# Substitutions in a minibinder against an actinomycete RidA family protein

The target was a RidA family protein from Actinomycetes.

Target sequence: MIQSISGQTAMSKEGKHEHNGDVAAQLALSIDNIEAVLAEAGMSLSNLVRLNVYTTDVDLLFQHHGVLAGRLGAAGVSPTTTMLGVMRLAIPGQMVELEGTAVA

Starting minibinder: SAEERAERRALRMAREEGFTVDRVPVPEEGAYVVLMKFNPDPDYIYRAVILDANADIVEDVELEPEDDAVAARRRLPGGVYFFLFKREPRPQ

A model of the two together, with the target as the first chain:
Amino acid sequence: MIQSISGQTAMSKEGKHEHNGDVAAQLALSIDNIEAVLAEAGMSLSNLVRLNVYTTDVDLLFQHHGVLAGRLGAAGVSPTTTMLGVMRLAIPGQMVELEGTAVA
Amino acid sequence: SAEERAERRALRMAREEGFTVDRVPVPEEGAYVVLMKFNPDPDYIYRAVILDANADIVEDVELEPEDDAVAARRRLPGGVYFFLFKREPRPQ
Repeated sequence: MIQSISGQTAMSKEGKHEHNGDVAAQLALSIDNIEAVLAEAGMSLSNLVRLNVYTTDVDLLFQHHGVLAGRLGAAGVSPTTTMLGVMRLAIPGQMVELEGTAVA
Repeated sequence: SAEERAERRALRMAREEGFTVDRVPVPEEGAYVVLMKFNPDPDYIYRAVILDANADIVEDVELEPEDDAVAARRRLPGGVYFFLFKREPRPQ
């Protein structure tokens, strides 16, 4: 089974973008939202094979990549990962967006 | 088209050489790109190849250690790219 994961951001359950100005917190919540999407498909982070990271500041995100590395390491996976620096993302204050592919 | 030819080359490399393939559109203004693997296995080397939409190899590199990852950094002009990743046992 192959699951595509559309771009996930730091959105709360109420549909508000959270943590403006705090890339580490945005990254953590974006990973949580990836995990929630996977759970709906009966999967977990352990099923990730590909991850795409979009950020407005590559150097800043990389300074905080331990947030992502820690979650992936705890799940025992090392998906292929690309990080793209973009001029801006769709939501005001958004600094990061994650998409990817999972396989079960 | 040239992009279809590039995709066929990428899929051949995946099938024949063990690469994974990721089609990545880069915005018209270009992007700064990091190709990476988190938590790499120290017994392996990690290699990345970038094909452009003309089926040309524009990068073929070994990813370098950077903290708890291996990575390569590139600035790419706008267009569609195919990013290919594989790992190989480290030579003795």

All structures and binding effects here were predicted by a model, and experiments might show otherwise.

## The end of the binder's second strand and its neighbors

The starting sequence served as the first template, the best design so far against which each new one was compared. Design 1 introduced F38W. Binder F38, on the second strand, rested against target H65, L68, A69, L72 and T81, and its backbone hydrogen-bonded to target S78. Predicted binding was much weaker. No reliable pose emerged, perhaps because the larger indole did not fit this mostly nonpolar patch.

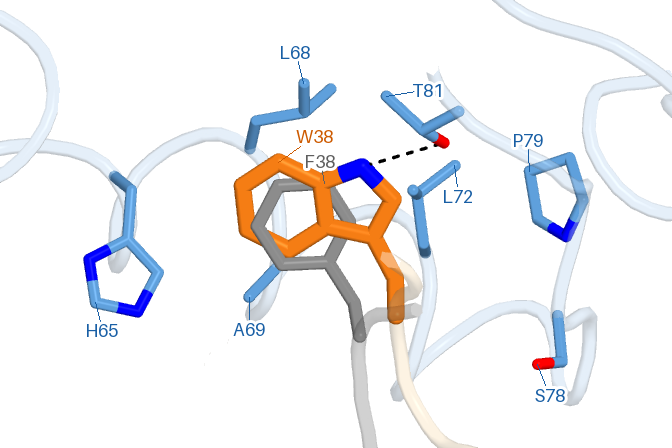
F38W near target H65, L68, A69, L72 and T81, with the old side chain in gray, the new one in orange and target residues in blue. Each close-up shows one of several predicted models, with close polar atoms joined by dashes; the text goes by what most predictions agree on, which may be fewer bonds.

In design 2, N39Q lengthened a loop residue that hydrogen-bonded to the backbone of target A69. The design underperformed in silico and could not be placed with confidence. The extra methylene may have carried the amide past its partner.

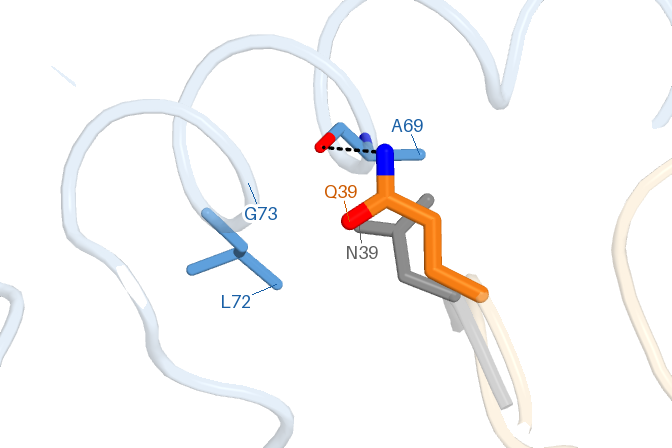
N39Q beside target A69, L72 and G73.

Design 3 used F38P to replace the ring lying on the target helix around L72. It was expected to be a much weaker binder. Its pose was uncertain, but proline offers less surface and restricts the backbone, which this template may not have tolerated.

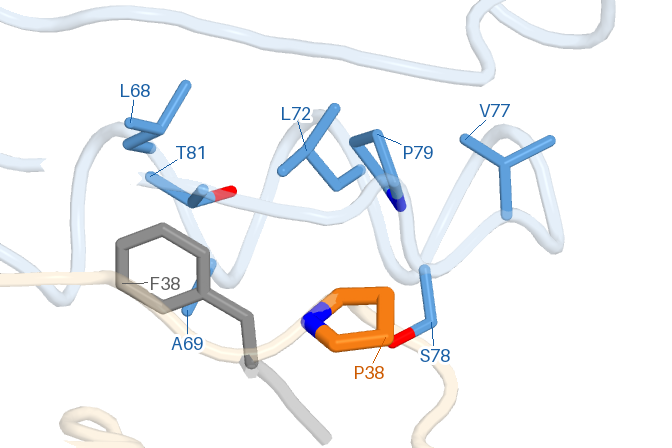
F38P laid onto the template's pose, near target L68, A69, L72 and T81.

F38G, in design 4, removed the same side chain and its packing surface altogether. The modelled interaction got weaker, with no dependable pose. Lost nonpolar contact and a more flexible strand were both plausible causes.

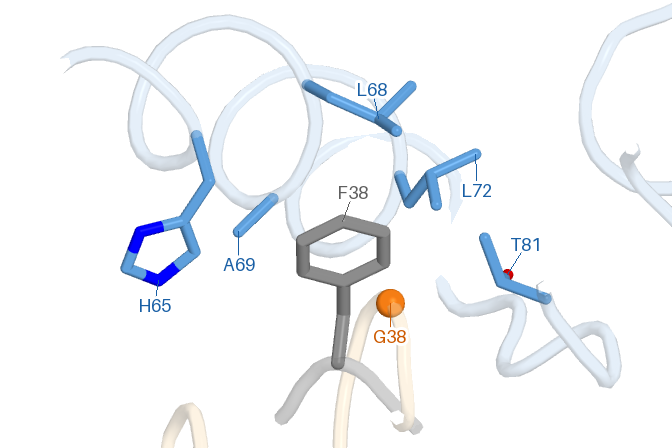
F38G facing target H65, L68, A69, L72 and T81.

Design 5 made V33N earlier in the strand, where valine touched target L84. The substitution was expected to reduce affinity. The model found no convincing complex, possibly because asparagine is a poor partner for leucine and favors strands less than valine does.

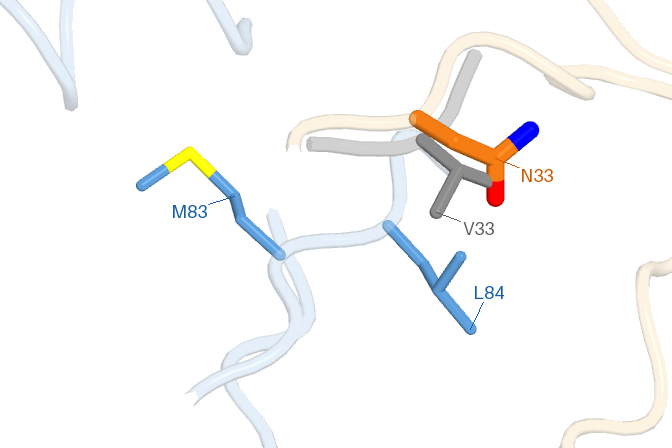
V33N next to target M83 and L84.

## The target helix and the loop around S78

Design 6 carried A69V on the binder's sixth strand, where alanine only grazed target H65. It outperformed the template in silico and took its place. Valine packed against target F62 and H65, and binder M36 gained contact with target M83, although binder D67 lost contact with H65. The branched side chain probably filled space that alanine had left empty.

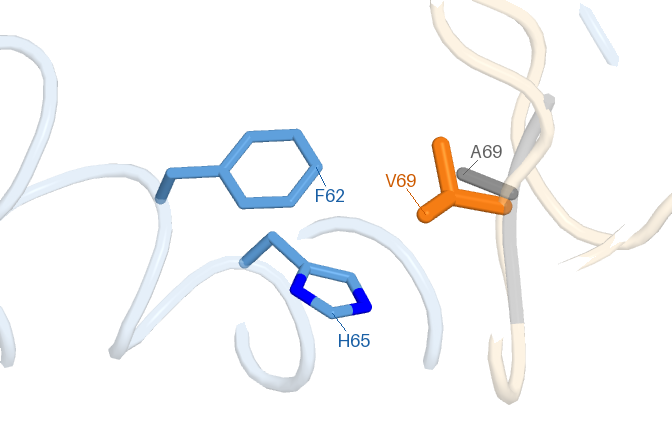
Binder A69V beside target F62 and H65.

Design 7 added K37V. The lysine lay along target S78, P79 and T80 and hydrogen-bonded to the S78 backbone. Predicted binding was stronger, and this design became the template. Valine gave up that bond but still touched S78 and T80, while the backbone of binder N39 bonded to S78 and binder D67 returned to target H65. A β-branched residue may have steadied the strand in its binding conformation.

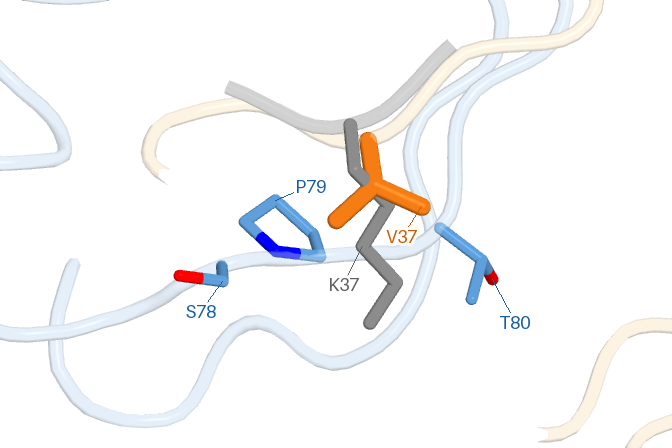
K37V alongside target S78, P79 and T80.

In design 8, E66K reversed the charge of a fifth-strand binder residue that leaned on target F62. Predicted binding was essentially unchanged, and the template stayed. Lysine made the same contact, suggesting that the aliphatic part of the side chain mattered more than its charge.

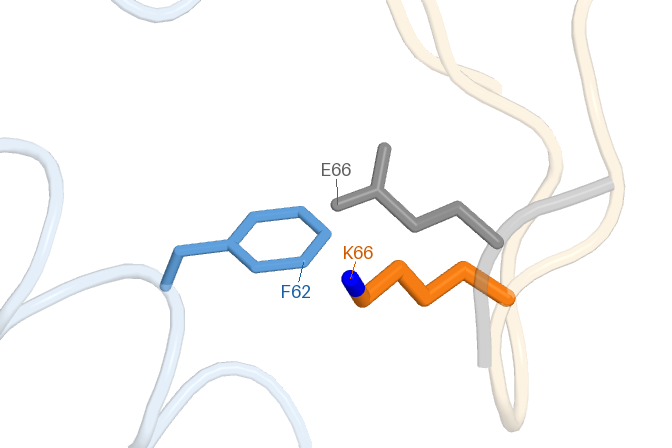
Binder E66K next to target F62.

Design 9 tested F38P on the template containing K37V/A69V, in which phenylalanine still contacted target H65, L68, A69, L72 and T81. The modelled interaction got stronger, and proline was carried forward. It touched target A69 and L72 and kept the backbone bond to S78, while binder V34 reached target F62.

The same substitution had been strongly unfavorable in the predictions for design 3, so its effect depended on the surrounding sequence. The two valines may have let the strand settle in a way that suited a rigid proline, but their separate roles in this reversal were not tested.

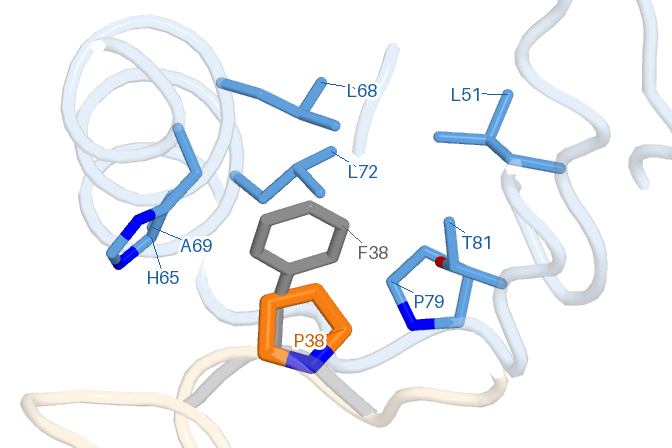
F38P near target H65, L68, A69, L72 and T81.

Design 10, P38Y, put an aromatic ring in place of the proline touching target A69 and L72. It was expected to be a weaker binder. Tyrosine recovered the packing on target H65, L68 and T81 and added a hydrogen bond to H65, so the contacts did not explain the result. Proline's backbone constraint may have been worth more in this template.

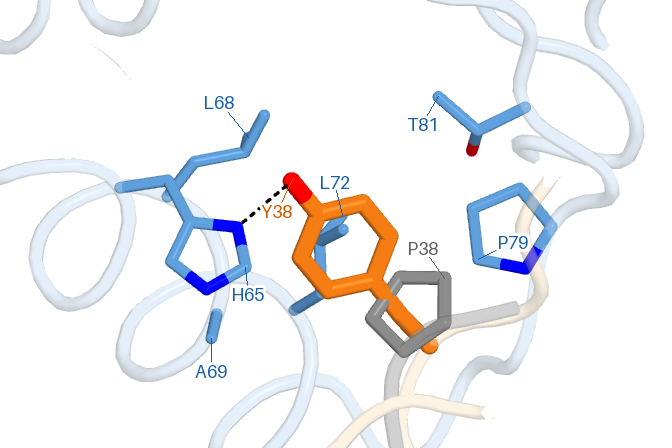
P38Y among target H65, L68, A69, L72 and T81.

## The target strand around T80

Design 11 introduced F85H on the binder's seventh strand, where phenylalanine covered target T80. It underperformed badly in silico. Histidine kept that contact and hydrogen-bonded to target T82. Binder P38 and N39 gained packing, but binder V24, V34 and V37 lost their respective contacts with target L84, F62 and S78. The new bond may not have repaid the cost of partly burying a polar ring.

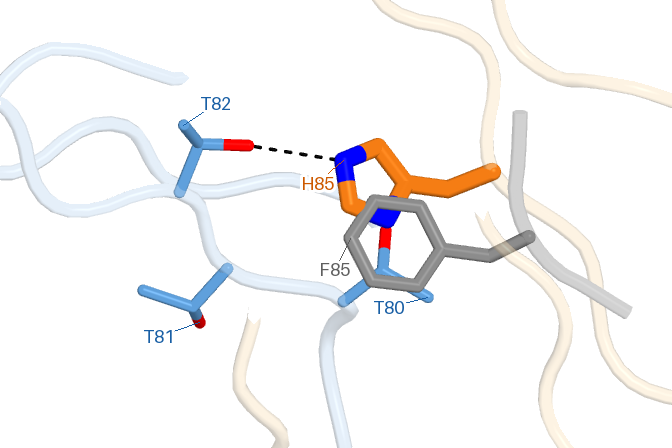
Binder F85H over target T80, T81 and T82.

In design 12, V37I enlarged the valine resting on target S78. Predicted affinity stayed about level, so valine was retained. Isoleucine touched target T80 instead, and its similar behavior fitted the idea that β-branching suited this position.

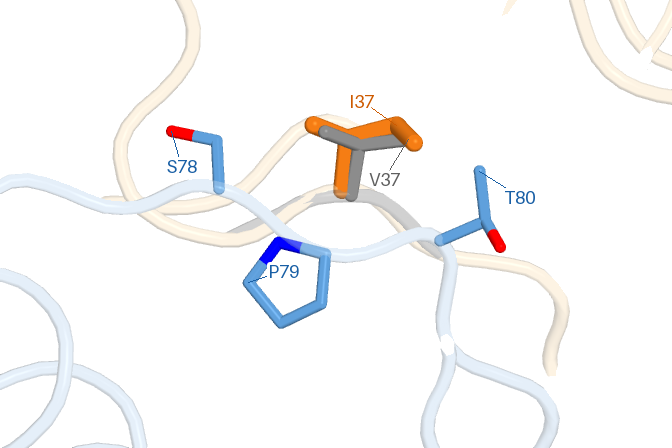
V37I alongside target S78, P79 and T80.

Design 13, F85I, exchanged the binder's ring on target T80 for an aliphatic group. It performed much like the template in silico and was not adopted. Isoleucine held the T80 contact, binder T20 also reached T80, and binder D22 bonded to target T82, while binder V34 left target F62. Together with design 11, this suggested that the position needed nonpolar character more than aromaticity.

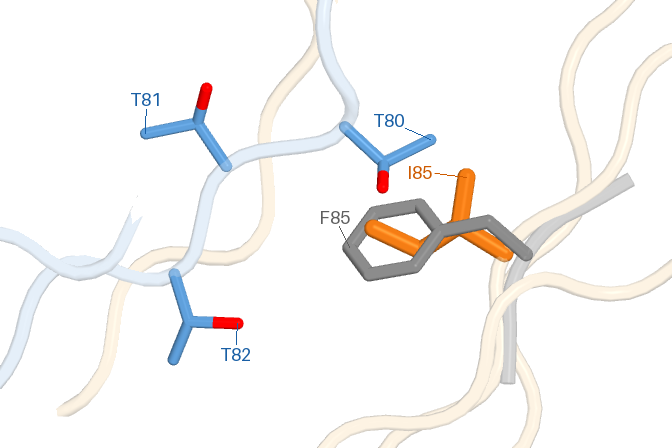
Binder F85I over target T80, T81 and T82.

## Around target F62

Design 14 made R73L on the binder's sixth strand, where arginine only brushed target F62. The substitution was expected to reduce affinity sharply. Leucine found no lasting partner, and although binder A71 reached F62, binder V24 and V33 both lost target L84. Arginine's slight contact did not account for so large an effect, but its charge may have complemented nearby target D59.

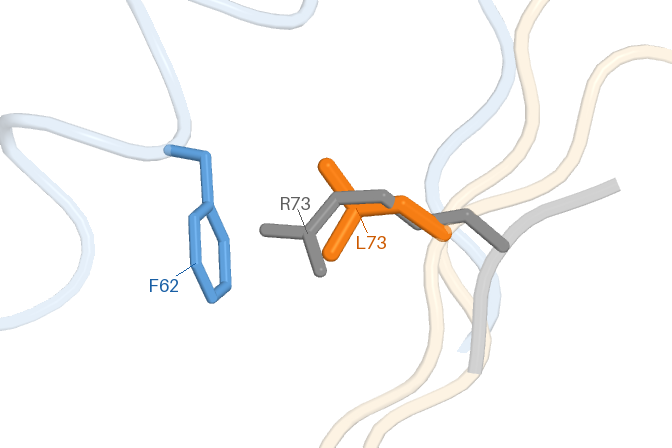
Binder R73L near target F62.

Design 15 placed M36H in the middle of the second strand. Methionine packed against target F62, T81 and M83 and paired with T81 backbone to backbone. The modelled interaction got far weaker. Histidine kept these contacts and added a bond to the T81 backbone, while binder L35 gained target T82 and binder V33 lost target L84. A rigid, polar ring probably suited this greasy site less well than flexible methionine.

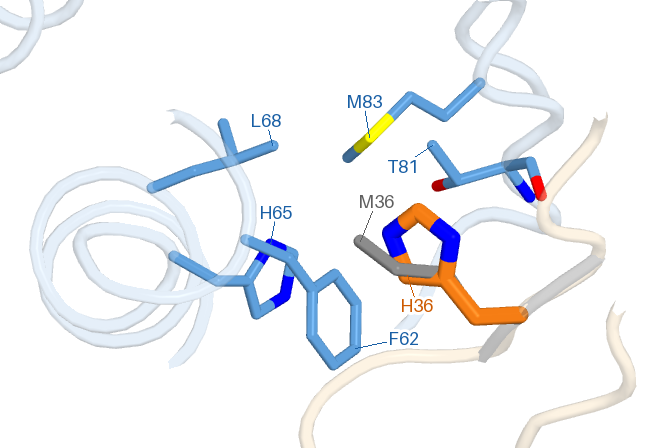
M36H among target F62, H65, L68, T81 and M83.

In design 16, V34F enlarged a residue that touched target F62 and M83 and shared a backbone hydrogen bond with M83. Predicted binding was much weaker. Phenylalanine held no consistent contact with the target, and binder V24 and E29 lost target L84 and M87, respectively. The ring was probably too bulky to let the two strands pair there.

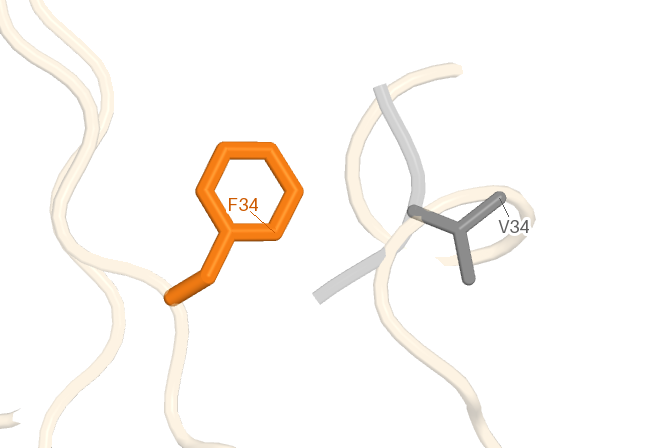
V34F, with the old binder laid onto the new pose and no target residue close enough to draw.

## The edges of the interface

Design 17 tried N39H, where asparagine bonded to the backbone of target A69 and its own backbone bonded to target S78. It underperformed in silico. Histidine kept the S78 bond but traded the A69 bond for packing on target G73. Binder A71 gained target F62, and binder V24 lost target L84. As with glutamine, the likely problem was a poorer match to the backbone geometry at target A69.

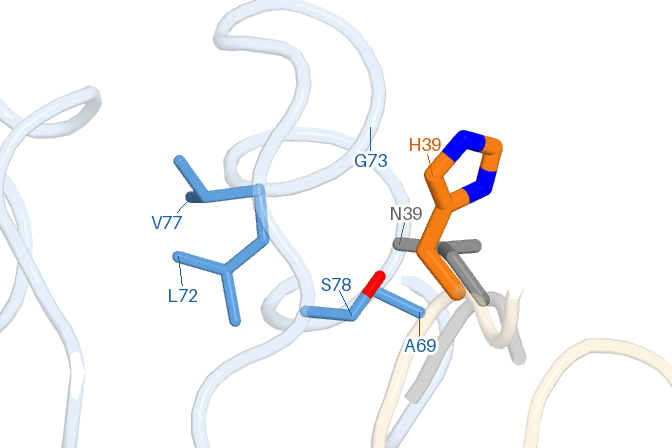
N39H near target A69, L72, G73 and S78.

Design 18 introduced Y32E at the start of the second strand, where tyrosine touched target V58 and paired with the backbone of target G85. The substitution was expected to enhance affinity and entered the template. Glutamate preserved both interactions. Binder T20 gained target T80, and binder D22 and L35 engaged target T82, while binder E29 and V33 lost target M87 and L84. With target D59 nearby, charge offered no obvious explanation, but removing the ring may have let the binder sit closer to T80 and T82.

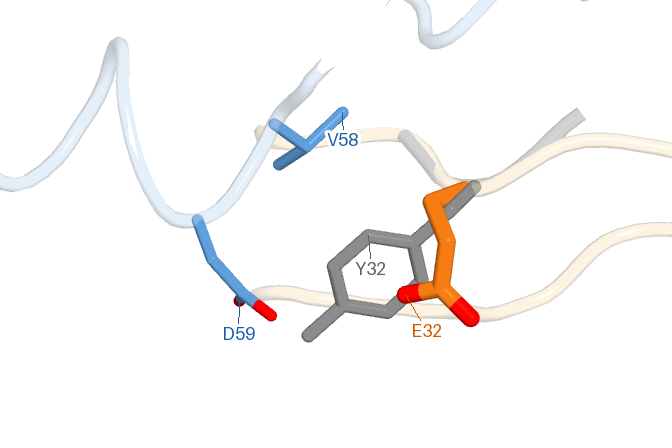
Y32E beside target V58 and D59.

In design 19, D68Y replaced a binder loop aspartate that hydrogen-bonded to target H65 and touched target A69. It was expected to be a far weaker binder. Tyrosine made no persistent contact. Binder E29 and P38 gained packing, but binder T20, D22 and V37 lost their respective links to target T80, T82 and S78. Replacing a short polar anchor with a large ring probably shifted the binder.

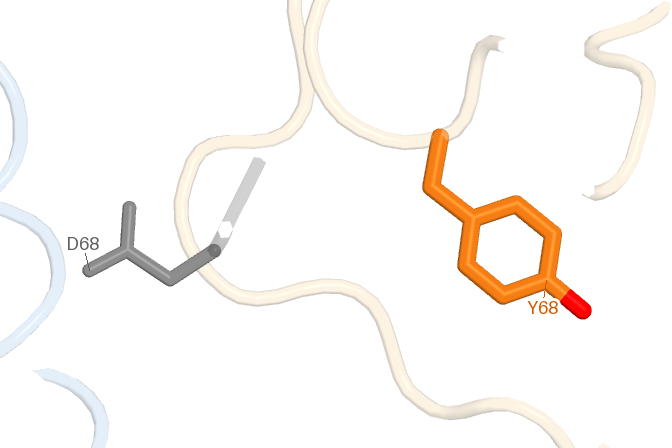
Binder D68Y, with the old binder laid onto the new pose and no target residue close enough to draw.

## The interface as a whole

The best was design 18, carrying Y32E/K37V/F38P/A69V. It far outperformed the starting design in silico, and its interface was modelled with confidence.

Final sequence: SAEERAERRALRMAREEGFTVDRVPVPEEGAEVVLMVPNPDPDYIYRAVILDANADIVEDVELEPEDDVVAARRRLPGGVYFFLFKREPRPQ

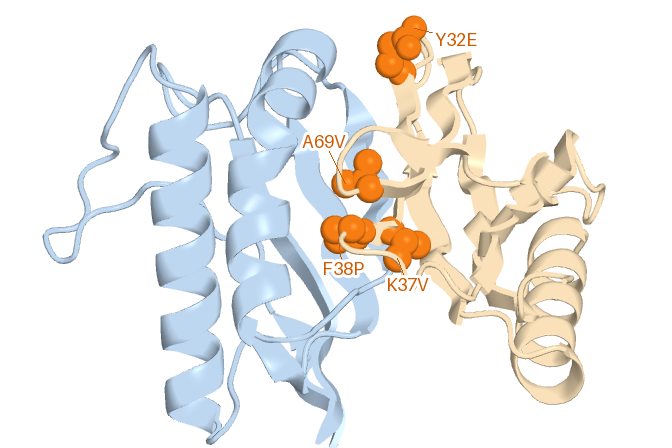
The final complex, with the target in pale blue, the binder in pale orange and the side chains that differ from the start as orange spheres.

The predictions favored a binder strand paired with the target backbone, through binder positions 32, 34 and 36 opposite target G85, M83 and T81. They favored nonpolar side chains of modest size around target F62: valine at binder 34 and 69, and methionine at 36. Binder 37 did best with valine or isoleucine, 32 preferred glutamate to tyrosine, and 85 accepted phenylalanine or isoleucine over target T80. Proline at 38 was favored only once K37V/A69V was present.

Around this core, the predictions favored keeping binder N39 for the backbone of target A69, binder D68 for target H65, and binder R73, which formed a salt bridge with target D59 in the final model. Binder D22 paired with target R50 and bonded to N52 and T82, though it was never varied. The changes to avoid, by these predictions, were large rings at binder 34 and 68, tryptophan, tyrosine or glycine at 38, and polar replacements at 33, 36 and 85, even where they added a hydrogen bond.